Designing a minibinder against a Paenibacillus kinase

The target is a Paenibacillus protein annotated as "adenylate kinase and related kinase".

Target sequence: MNRQLMKDTIQMLEQELPPLAGIRITAGSDERYLSDMARTLDAYDMTAQERRVLLGCYWLLRQAMRTHHHVPQDERLAGKAVLDGDFLLSLYYQFAARHGLTELIADMATVNKRIQIRRAEGKGTETELHRQMSRFLMKRYKQVAYEVI

Starting binder, our first template: MDLSELLPELHQKVFKLSSLIETKDDDGNKEYVVTLVDFMVDIFKELKEKFKNDSDEINEAIEDFIEILEESRKKIRKKS

Computed backbone of the complex, before any changes:
Amino acid sequence: MNRQLMKDTIQMLEQELPPLAGIRITAGSDERYLSDMARTLDAYDMTAQERRVLLGCYWLLRQAMRTHHHVPQDERLAGKAVLDGDFLLSLYYQFAARHGLTELIADMATVNKRIQIRRAEGKGTETELHRQMSRFLMKRYKQVAYEVI
Amino acid sequence: MDLSELLPELHQKVFKLSSLIETKDDDGNKEYVVTLVDFMVDIFKELKEKFKNDSDEINEAIEDFIEILEESRKKIRKKS
Repeated sequence: MNRQLMKDTIQMLEQELPPLAGIRITAGSDERYLSDMARTLDAYDMTAQERRVLLGCYWLLRQAMRTHHHVPQDERLAGKAVLDGDFLLSLYYQFAARHGLTELIADMATVNKRIQIRRAEGKGTETELHRQMSRFLMKRYKQVAYEVI
Repeated sequence: MDLSELLPELHQKVFKLSSLIETKDDDGNKEYVVTLVDFMVDIFKELKEKFKNDSDEINEAIEDFIEILEESRKKIRKKS
């Protein structure tokens, strides 16, 4: 079960990133998306450390994009939401770079533009981050072989 | 992927936010903005070291972003 991976990932983020008042590092309302990504990661041959790092990157980037995409109309709340999202994105860059994943940063950079285009076209966007991460995984990692007895 | 595409967009967003918060009569928001800007400056100084041997365009974009963050912080503190 992927609950331990999610717990370990949140713990890793809390330990490695600046302690933050006002921004919560929790699964929260994104638990389903984290669980789906953890399941996708299970298909690939990688270390436990690599799994935590990739899930952590996914969480940070998802939170940044969610924060920017649900900006309140009230100008005071909107300003805070924009800043929070920018800070989360900065944390994503820091975390990914510390773990040698600058290629992930490069590969994921286009997803925001694609989401904006899809929104302008009236299309759904909630799976686009997961799809882009999956494309990165297919390029960089081998799938797990089945055990045969 | 060219990080210079990401940094200008983030850069513009942070600058606009700091201007909006700076004009408000709410010292709690000023402290929050300064705290996050301080963290972001430290983050991008670390990124500058990671990318120091990359293209001049990337290095210049990171340095420009750090300068804008530091300028925003000065404006917020000067008003207090």

Every structure and binding change we discuss is a computational prediction, not an observation.

1. We begin with K13D+E46Q. On the binder's first helix, K13 hydrogen-bonds to target H68 and lies against V82 and D86. On its second, E46 hydrogen-bonds to target Q94 and forms a salt bridge with R98. In silico, the pair should sharply lower affinity. No reliable pose emerges. An aspartate beside target D86 may be repelled, and glutamine cannot form the salt bridge, but we can't separate these effects. The template stays.

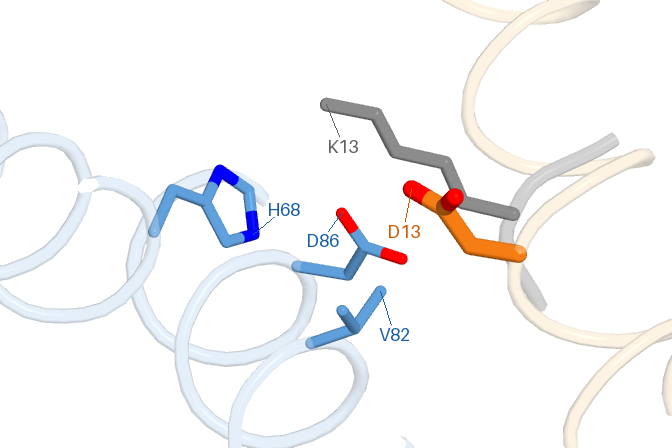
K13D by target H68, V82 and D86, with the old side chain gray, the new one orange and target residues blue. Here and below, any dashes link polar atoms that lie close in one sampled model; the text counts only contacts that most of the models share.

2. Next is I43L+E46D, both on helix 2. I43 rests against target S90, L91 and Q94, while E46 engages Q94 and R98. What this is predicted to do to binding is weaken it greatly. The model cannot place the variant with confidence. Both substitutions preserve chemistry, so the branching at 43 or the reach at 46 may matter. We keep the template.

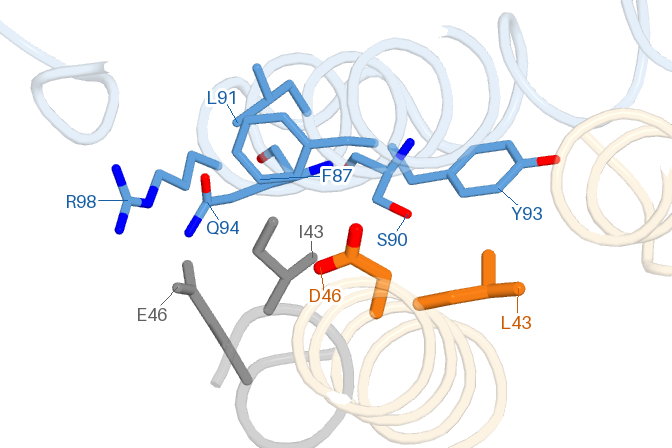
I43L+E46D laid onto the earlier pose, with target F87, S90, L91, Y93, Q94 and R98.

3. K24Y changes a binder loop lysine that sits close to target R76, another positive charge. Predicted binding by this variant surpasses that of the template. The tyrosine finds no lasting contact, so the gain probably comes from relieving repulsion. Elsewhere, binder K13 gains a salt bridge with target D86, while binder L10 and L17 lose some packing. This becomes the template.

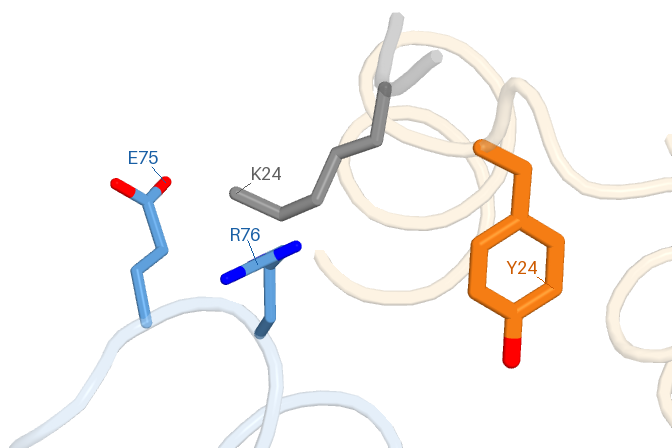
K24Y with target E75 and R76.

4. L6F+K13H alters helix 1, where L6 leans on target Y93 and K13 pairs with target D86. For modelled binding, the combination is highly beneficial. F6 reaches target I105 as well as Y93. H13 hydrogen-bonds to target S90 and to D86, including its backbone, and lies against L89. Binder D26 also gains a salt bridge with target R76. Fuller nonpolar packing and the new hydrogen bonds could both contribute, and we carry both substitutions forward.

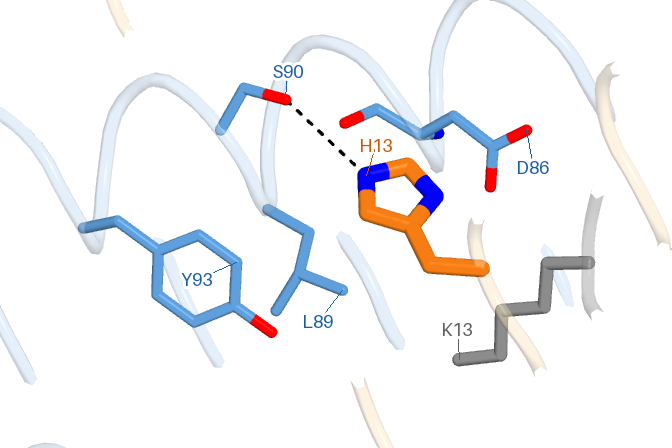
K13H with target D86, L89, S90 and Y93, the old binder laid onto the new pose.

5. Now take E9D+Y24K+E46L+L47N. Binder E9 hydrogen-bonds to target Y93 and touches A109, Y24 now lies against G79, E46 engages Q94 and R98, and L47 rests on Y93. We'd expect binding to be much weaker than the template's. There is no trustworthy pose to inspect. The variant changes two partners of target Y93, restores the lysine near R76 and strips the polar group from position 46, any of which might contribute. The template stands.

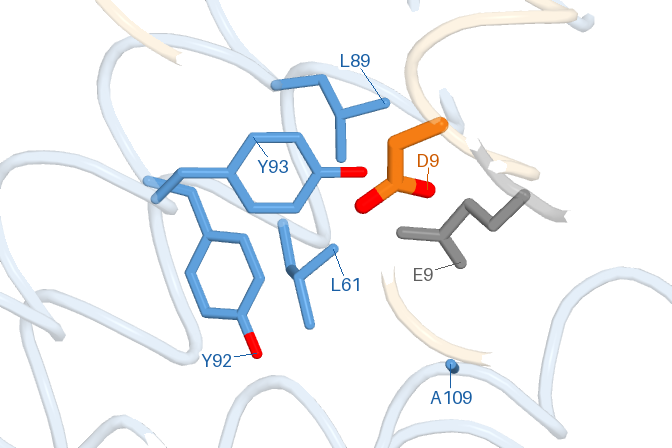
E9D laid onto the earlier pose, with target L61, L89, Y92, Y93 and A109.

6. In E5Q+H13K+L20Q+M40W, binder E5 starts against target A109 and T110, H13 bonded to D86 and S90, L20 against G79, V82 and L83, and M40 against F87 and S90. In silico, the set should leave affinity about unchanged. Q5 keeps its neighbors, K13 only grazes target D86 and L89, and Q20 retains just V82. W40 spreads over target L83, D86 and F87 and hydrogen-bonds to S90, perhaps offsetting those losses. We adopt none of them.

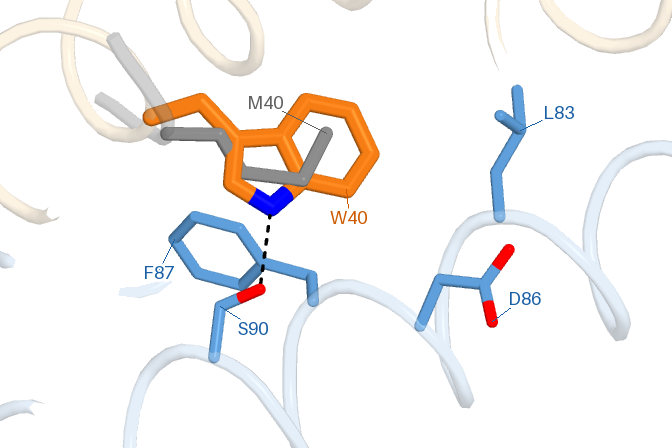
M40W with target L83, D86, F87 and S90.

7. T23A changes a helix 1 residue that has no persistent contact with the target. What it does to predicted binding is leave it essentially as is. Alanine makes no lasting contact either, which likely explains the tolerance, although binder V33 loses touch with target L83. The template is unchanged.

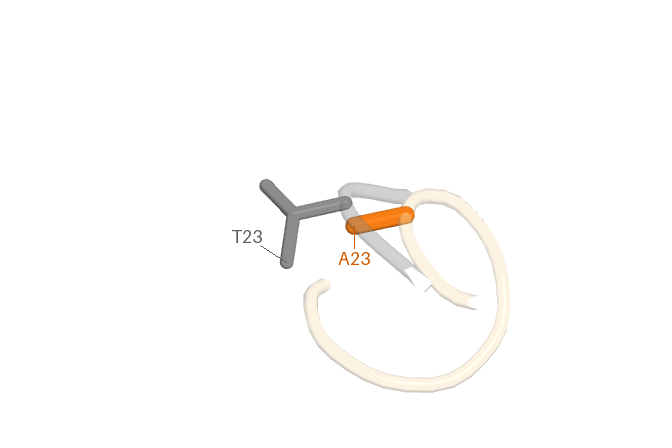
T23A, with no target residue near enough to draw.

8. E9R+N29Q replaces binder E9, which hydrogen-bonds to target Y93 and touches A109, and loop residue N29, which just brushes target R76. Modelled binding by this variant trails far behind the template's. R9 only skims target N112, Q29 has no steady partner, and binder M1, H13 and Y24 each lose some packing. Losing the bond to Y93 is a plausible cause, though it isn't isolated. We retain the template.

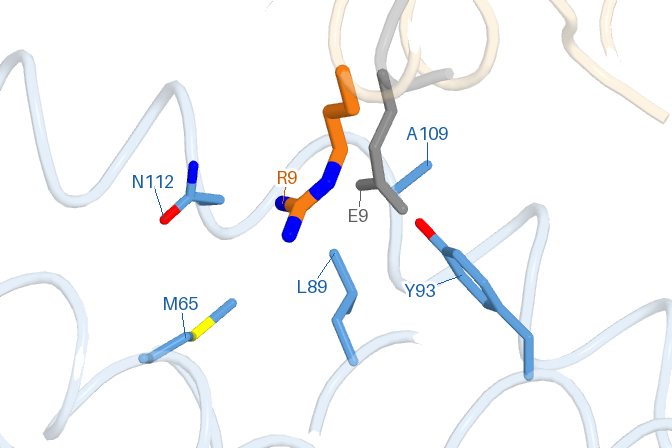
E9R with target M65, L89, Y93, A109 and N112.

9. E46Y, on its own, replaces the binder glutamate that bonds to target Q94 and R98. For predicted binding, it is strongly detrimental. The tyrosine lies against target A97 and R98, with neither the hydrogen bond nor the salt bridge. A bulky, rigid ring may be a poor fit for this polar spot. E46 stays.

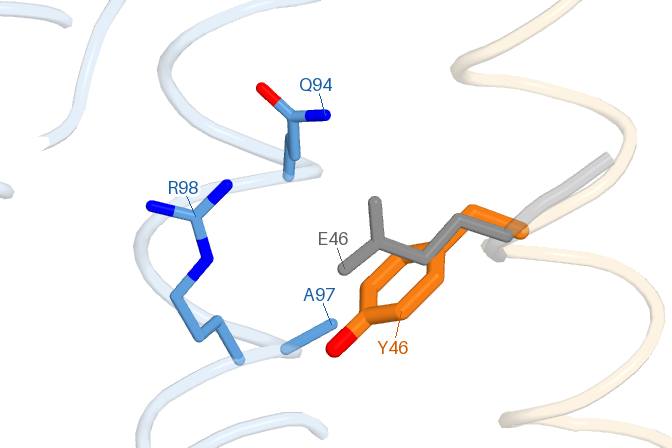
E46Y with target Q94, A97 and R98.

10. T23A+G28E combines the earlier helix 1 substitution with one in the following loop. Neither original residue holds a contact with the target. We'd expect binding to be on par with the template's. The new residues also stay clear of the target, so these positions seem to contribute little directly. Neither is kept.

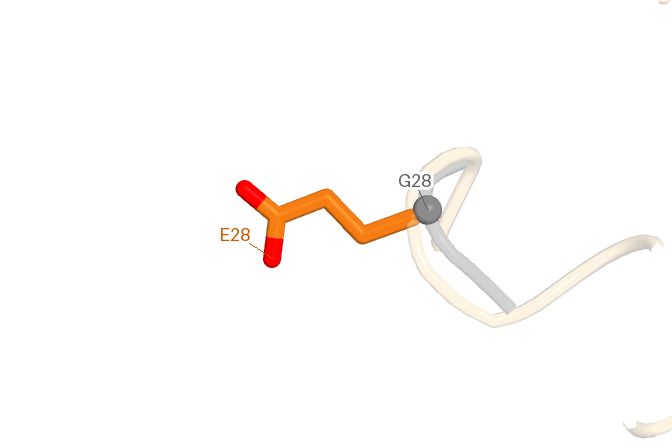
G28E, with no target residue within drawing range.

11. Consider K16M+L17Y+L20F+D54V. On helix 1, K16 has no steady partner, L17 grazes target L83 and D86, and L20 covers G79, V82 and L83. Binder D54, in a loop, has no regular contact. In silico, this set should raise affinity. M16 now meets target H68 and V82, Y17 settles on L83 and makes a hydrogen bond to D86 involving backbone, and F20 keeps the leucine's neighbors. V54 remains unengaged. Better coverage of target V82 and L83 probably outweighs losses such as binder D26's salt bridge with R76, though no single substitution can be credited. All four enter the template.

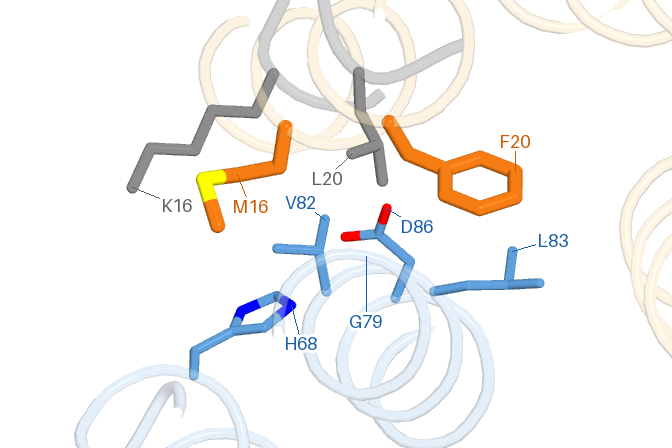
L20F and K16M with target H68, G79, V82, L83 and D86.

12. E46R reverses the charge of the binder residue paired with target R98 and hydrogen-bonded to Q94. What it is expected to do to binding is leave it roughly as is. R46 merely brushes target Q94, while binder T35 and F44 pick up target L20 and S90, respectively. So the salt bridge appears dispensable, at least in this template. A flexible arginine may adjust where tyrosine cannot, but the contacts don't settle this. We keep E46.

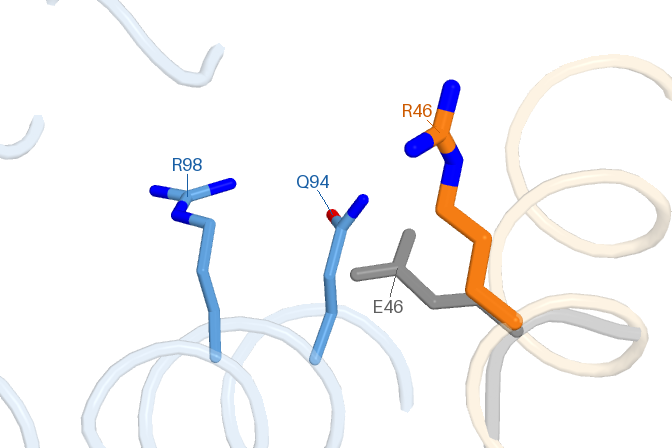
E46R with target Q94 and R98.

13. I43K alters the middle of helix 2, where the isoleucine sits against target S90 and Q94. Predicted binding by this variant falls well short of the template's. No dependable pose is found. Burying a charge here is probably costly, and the design containing I43L hints that shape may count too. I43 remains.

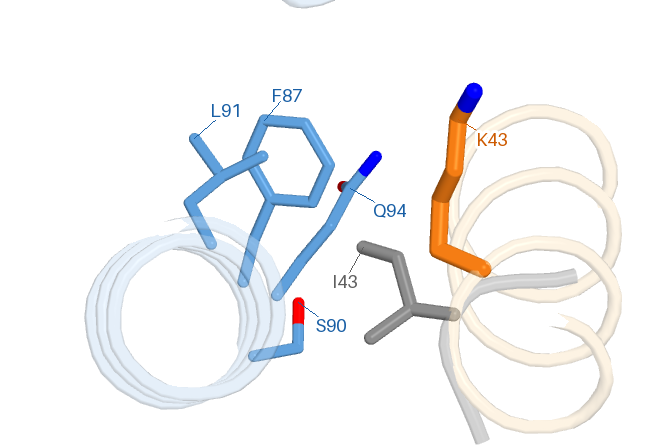
I43K with target F87, S90, L91 and Q94.

14. F6Y+E9F changes two binder residues beside target Y93. F6 lies against it and against I105 and A109, while E9 hydrogen-bonds to it and touches A109. For computed binding, the pair is severely detrimental. Y6 keeps only Y93, F9 rests on target L89 instead, and binder E5 loses a salt bridge with target K113. The added hydroxyl may not suit the nonpolar patch, and phenylalanine cannot replace the glutamate's hydrogen bond. The template holds.

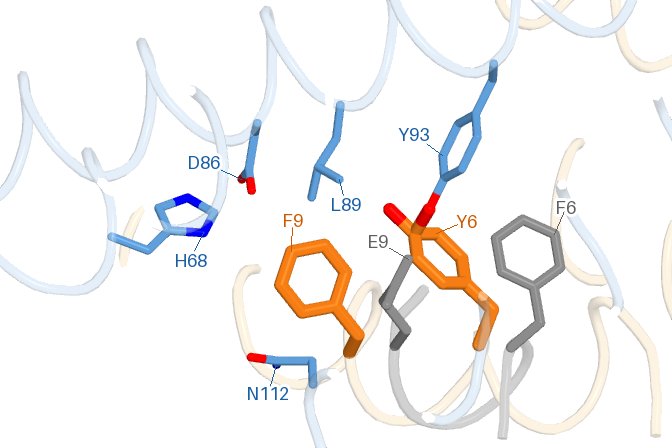
E9F and F6Y with target H68, D86, L89, Y93 and N112, the old binder laid onto the new pose.

15. Here we have D2E+E5D+Q12E+F51L. Binder D2 grazes target A106, E5 touches A109 and T110 and pairs with K113, Q12 has no steady contact, and F51 covers T102 and I105. We'd expect binding to be weaker than the template's. D5 loses the salt bridge and L51 loses target I105, while E2 and E12 make little or no contact. Shorter reach at 5 and 51 is a reasonable explanation. Nothing is carried forward.

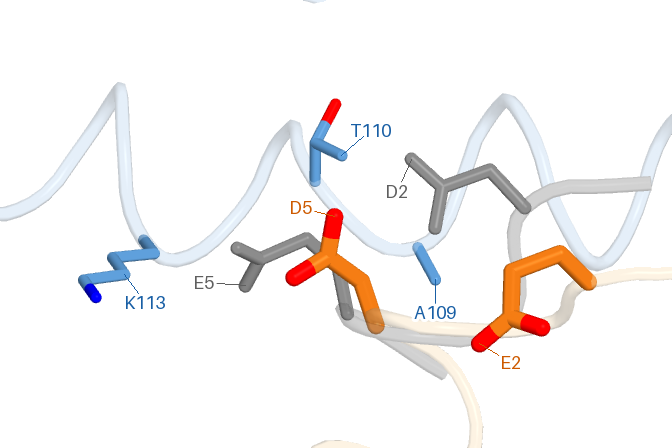
E5D and D2E with target A109, T110 and K113.

16. M16Y+F44S touches both helices. Binder M16 lies against target H68 and V82, and F44 against Y93. In silico, this should not appreciably alter affinity. Y16 keeps the same neighbors, S44 has no lasting contact, and the hydrogen bonds of binder H13 rearrange. Either the ring at 44 is dispensable or the other changes compensate. We stay with the template.

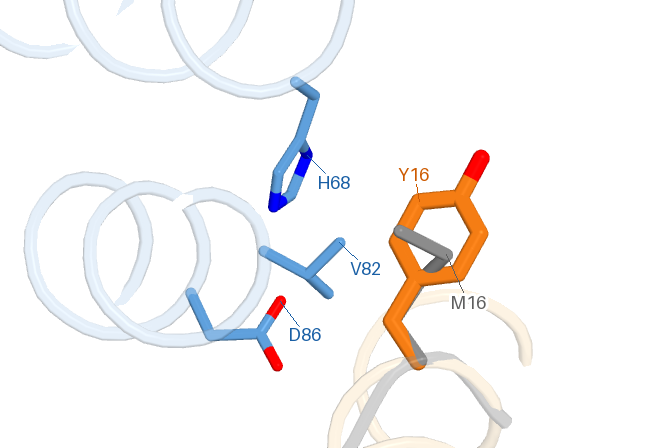
M16Y with target H68, V82 and D86.

17. L47E replaces a helix 2 leucine that rests on target Y93. What it is predicted to do to binding is weaken it. E47 lies against target Q94 and A97 instead, and the pose shifts, with binder M1 moving from target T102, E103 and A106 to L89 and N112. A carboxylate is probably a poor substitute for nonpolar contact with the Y93 ring. L47 stays.

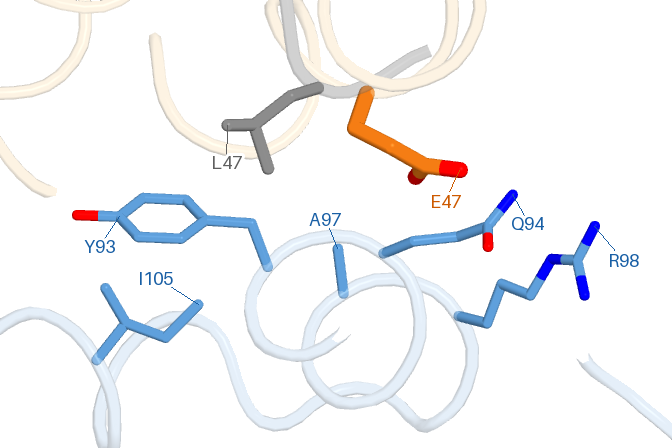
L47E with target Y93, Q94, A97, R98 and I105.

18. F39L changes a helix 2 residue that touches target P18 and F87. Modelled binding by this variant resembles that of the template. Leucine keeps both neighbors and adds target L20, suggesting that this site can take an aliphatic side chain as readily as a ring. The template keeps F39.

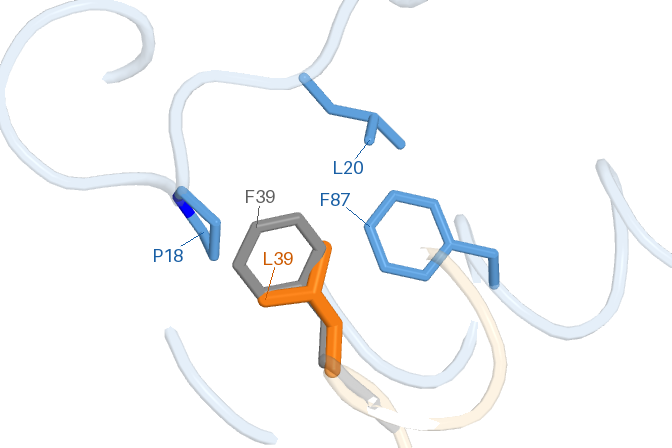
F39L with target P18, L20 and F87.

19. L36V+F39L changes neighboring turns of helix 2, where L36 lies against target L83 and F87, and F39 against P18 and F87. For predicted binding, the pair is neutral. V36 retains its partners and L39 again adds target L20. Since F39L alone makes little difference, the smaller side chain at 36 seems tolerated too. Neither is adopted.

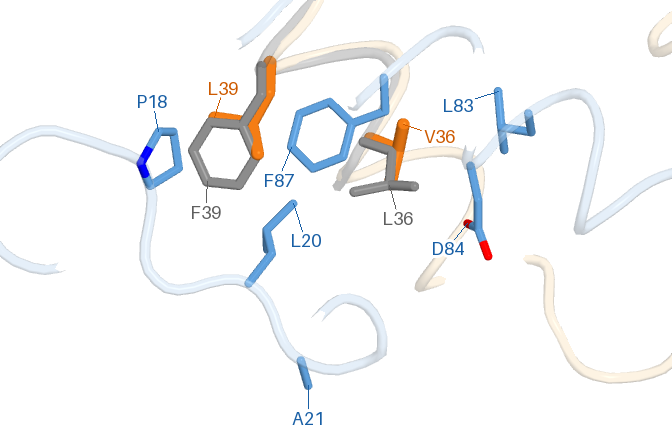
L36V+F39L with target P18, L20, A21, L83, D84 and F87.

The best design overall is design 11, carrying L6F+K13H+K16M+L17Y+L20F+K24Y+D54V. It has a confidently modelled interface and is predicted to bind far more strongly than the starting binder.

Final sequence: MDLSEFLPELHQHVFMYSSFIETYDDDGNKEYVVTLVDFMVDIFKELKEKFKNVSDEINEAIEDFIEILEESRKKIRKKS

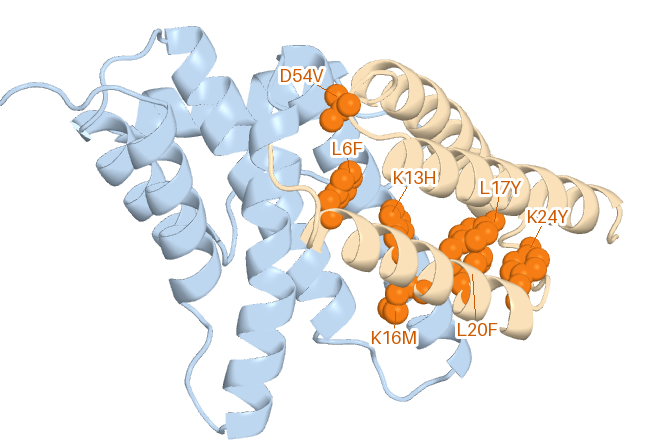
The final complex, target pale blue and binder pale orange, with side chains that differ from the start as orange spheres.

So what does this target want? The predictions favor two helices that cover its nonpolar patches and meet the polar groups between them. On binder helix 1, they favor phenylalanine at 6 against target Y93, I105 and A109, histidine at 13 by D86, and large, mostly nonpolar residues at 16, 17 and 20 over V82 and L83. They also favor keeping glutamate at 9 for target Y93 and at 5 for K113. All of these preferences come from combined substitutions.

On binder helix 2, the predictions favor isoleucine at 43 against target S90 and Q94, and leucine at 47 against Y93. Nonpolar residues at 36 and 39 cover target F87, with some freedom in size, and position 46 accepts a long, flexible, charged side chain, either glutamate or arginine. Binder Y32, bonded to target D84, and F51, against T102 and I105, complete the ends of this helix's contact surface, though neither is tested alone.

The clearest things to avoid, in these models, are lysine at binder position 24 near target R76, lysine at 43, tyrosine at 46 and glutamate at 47.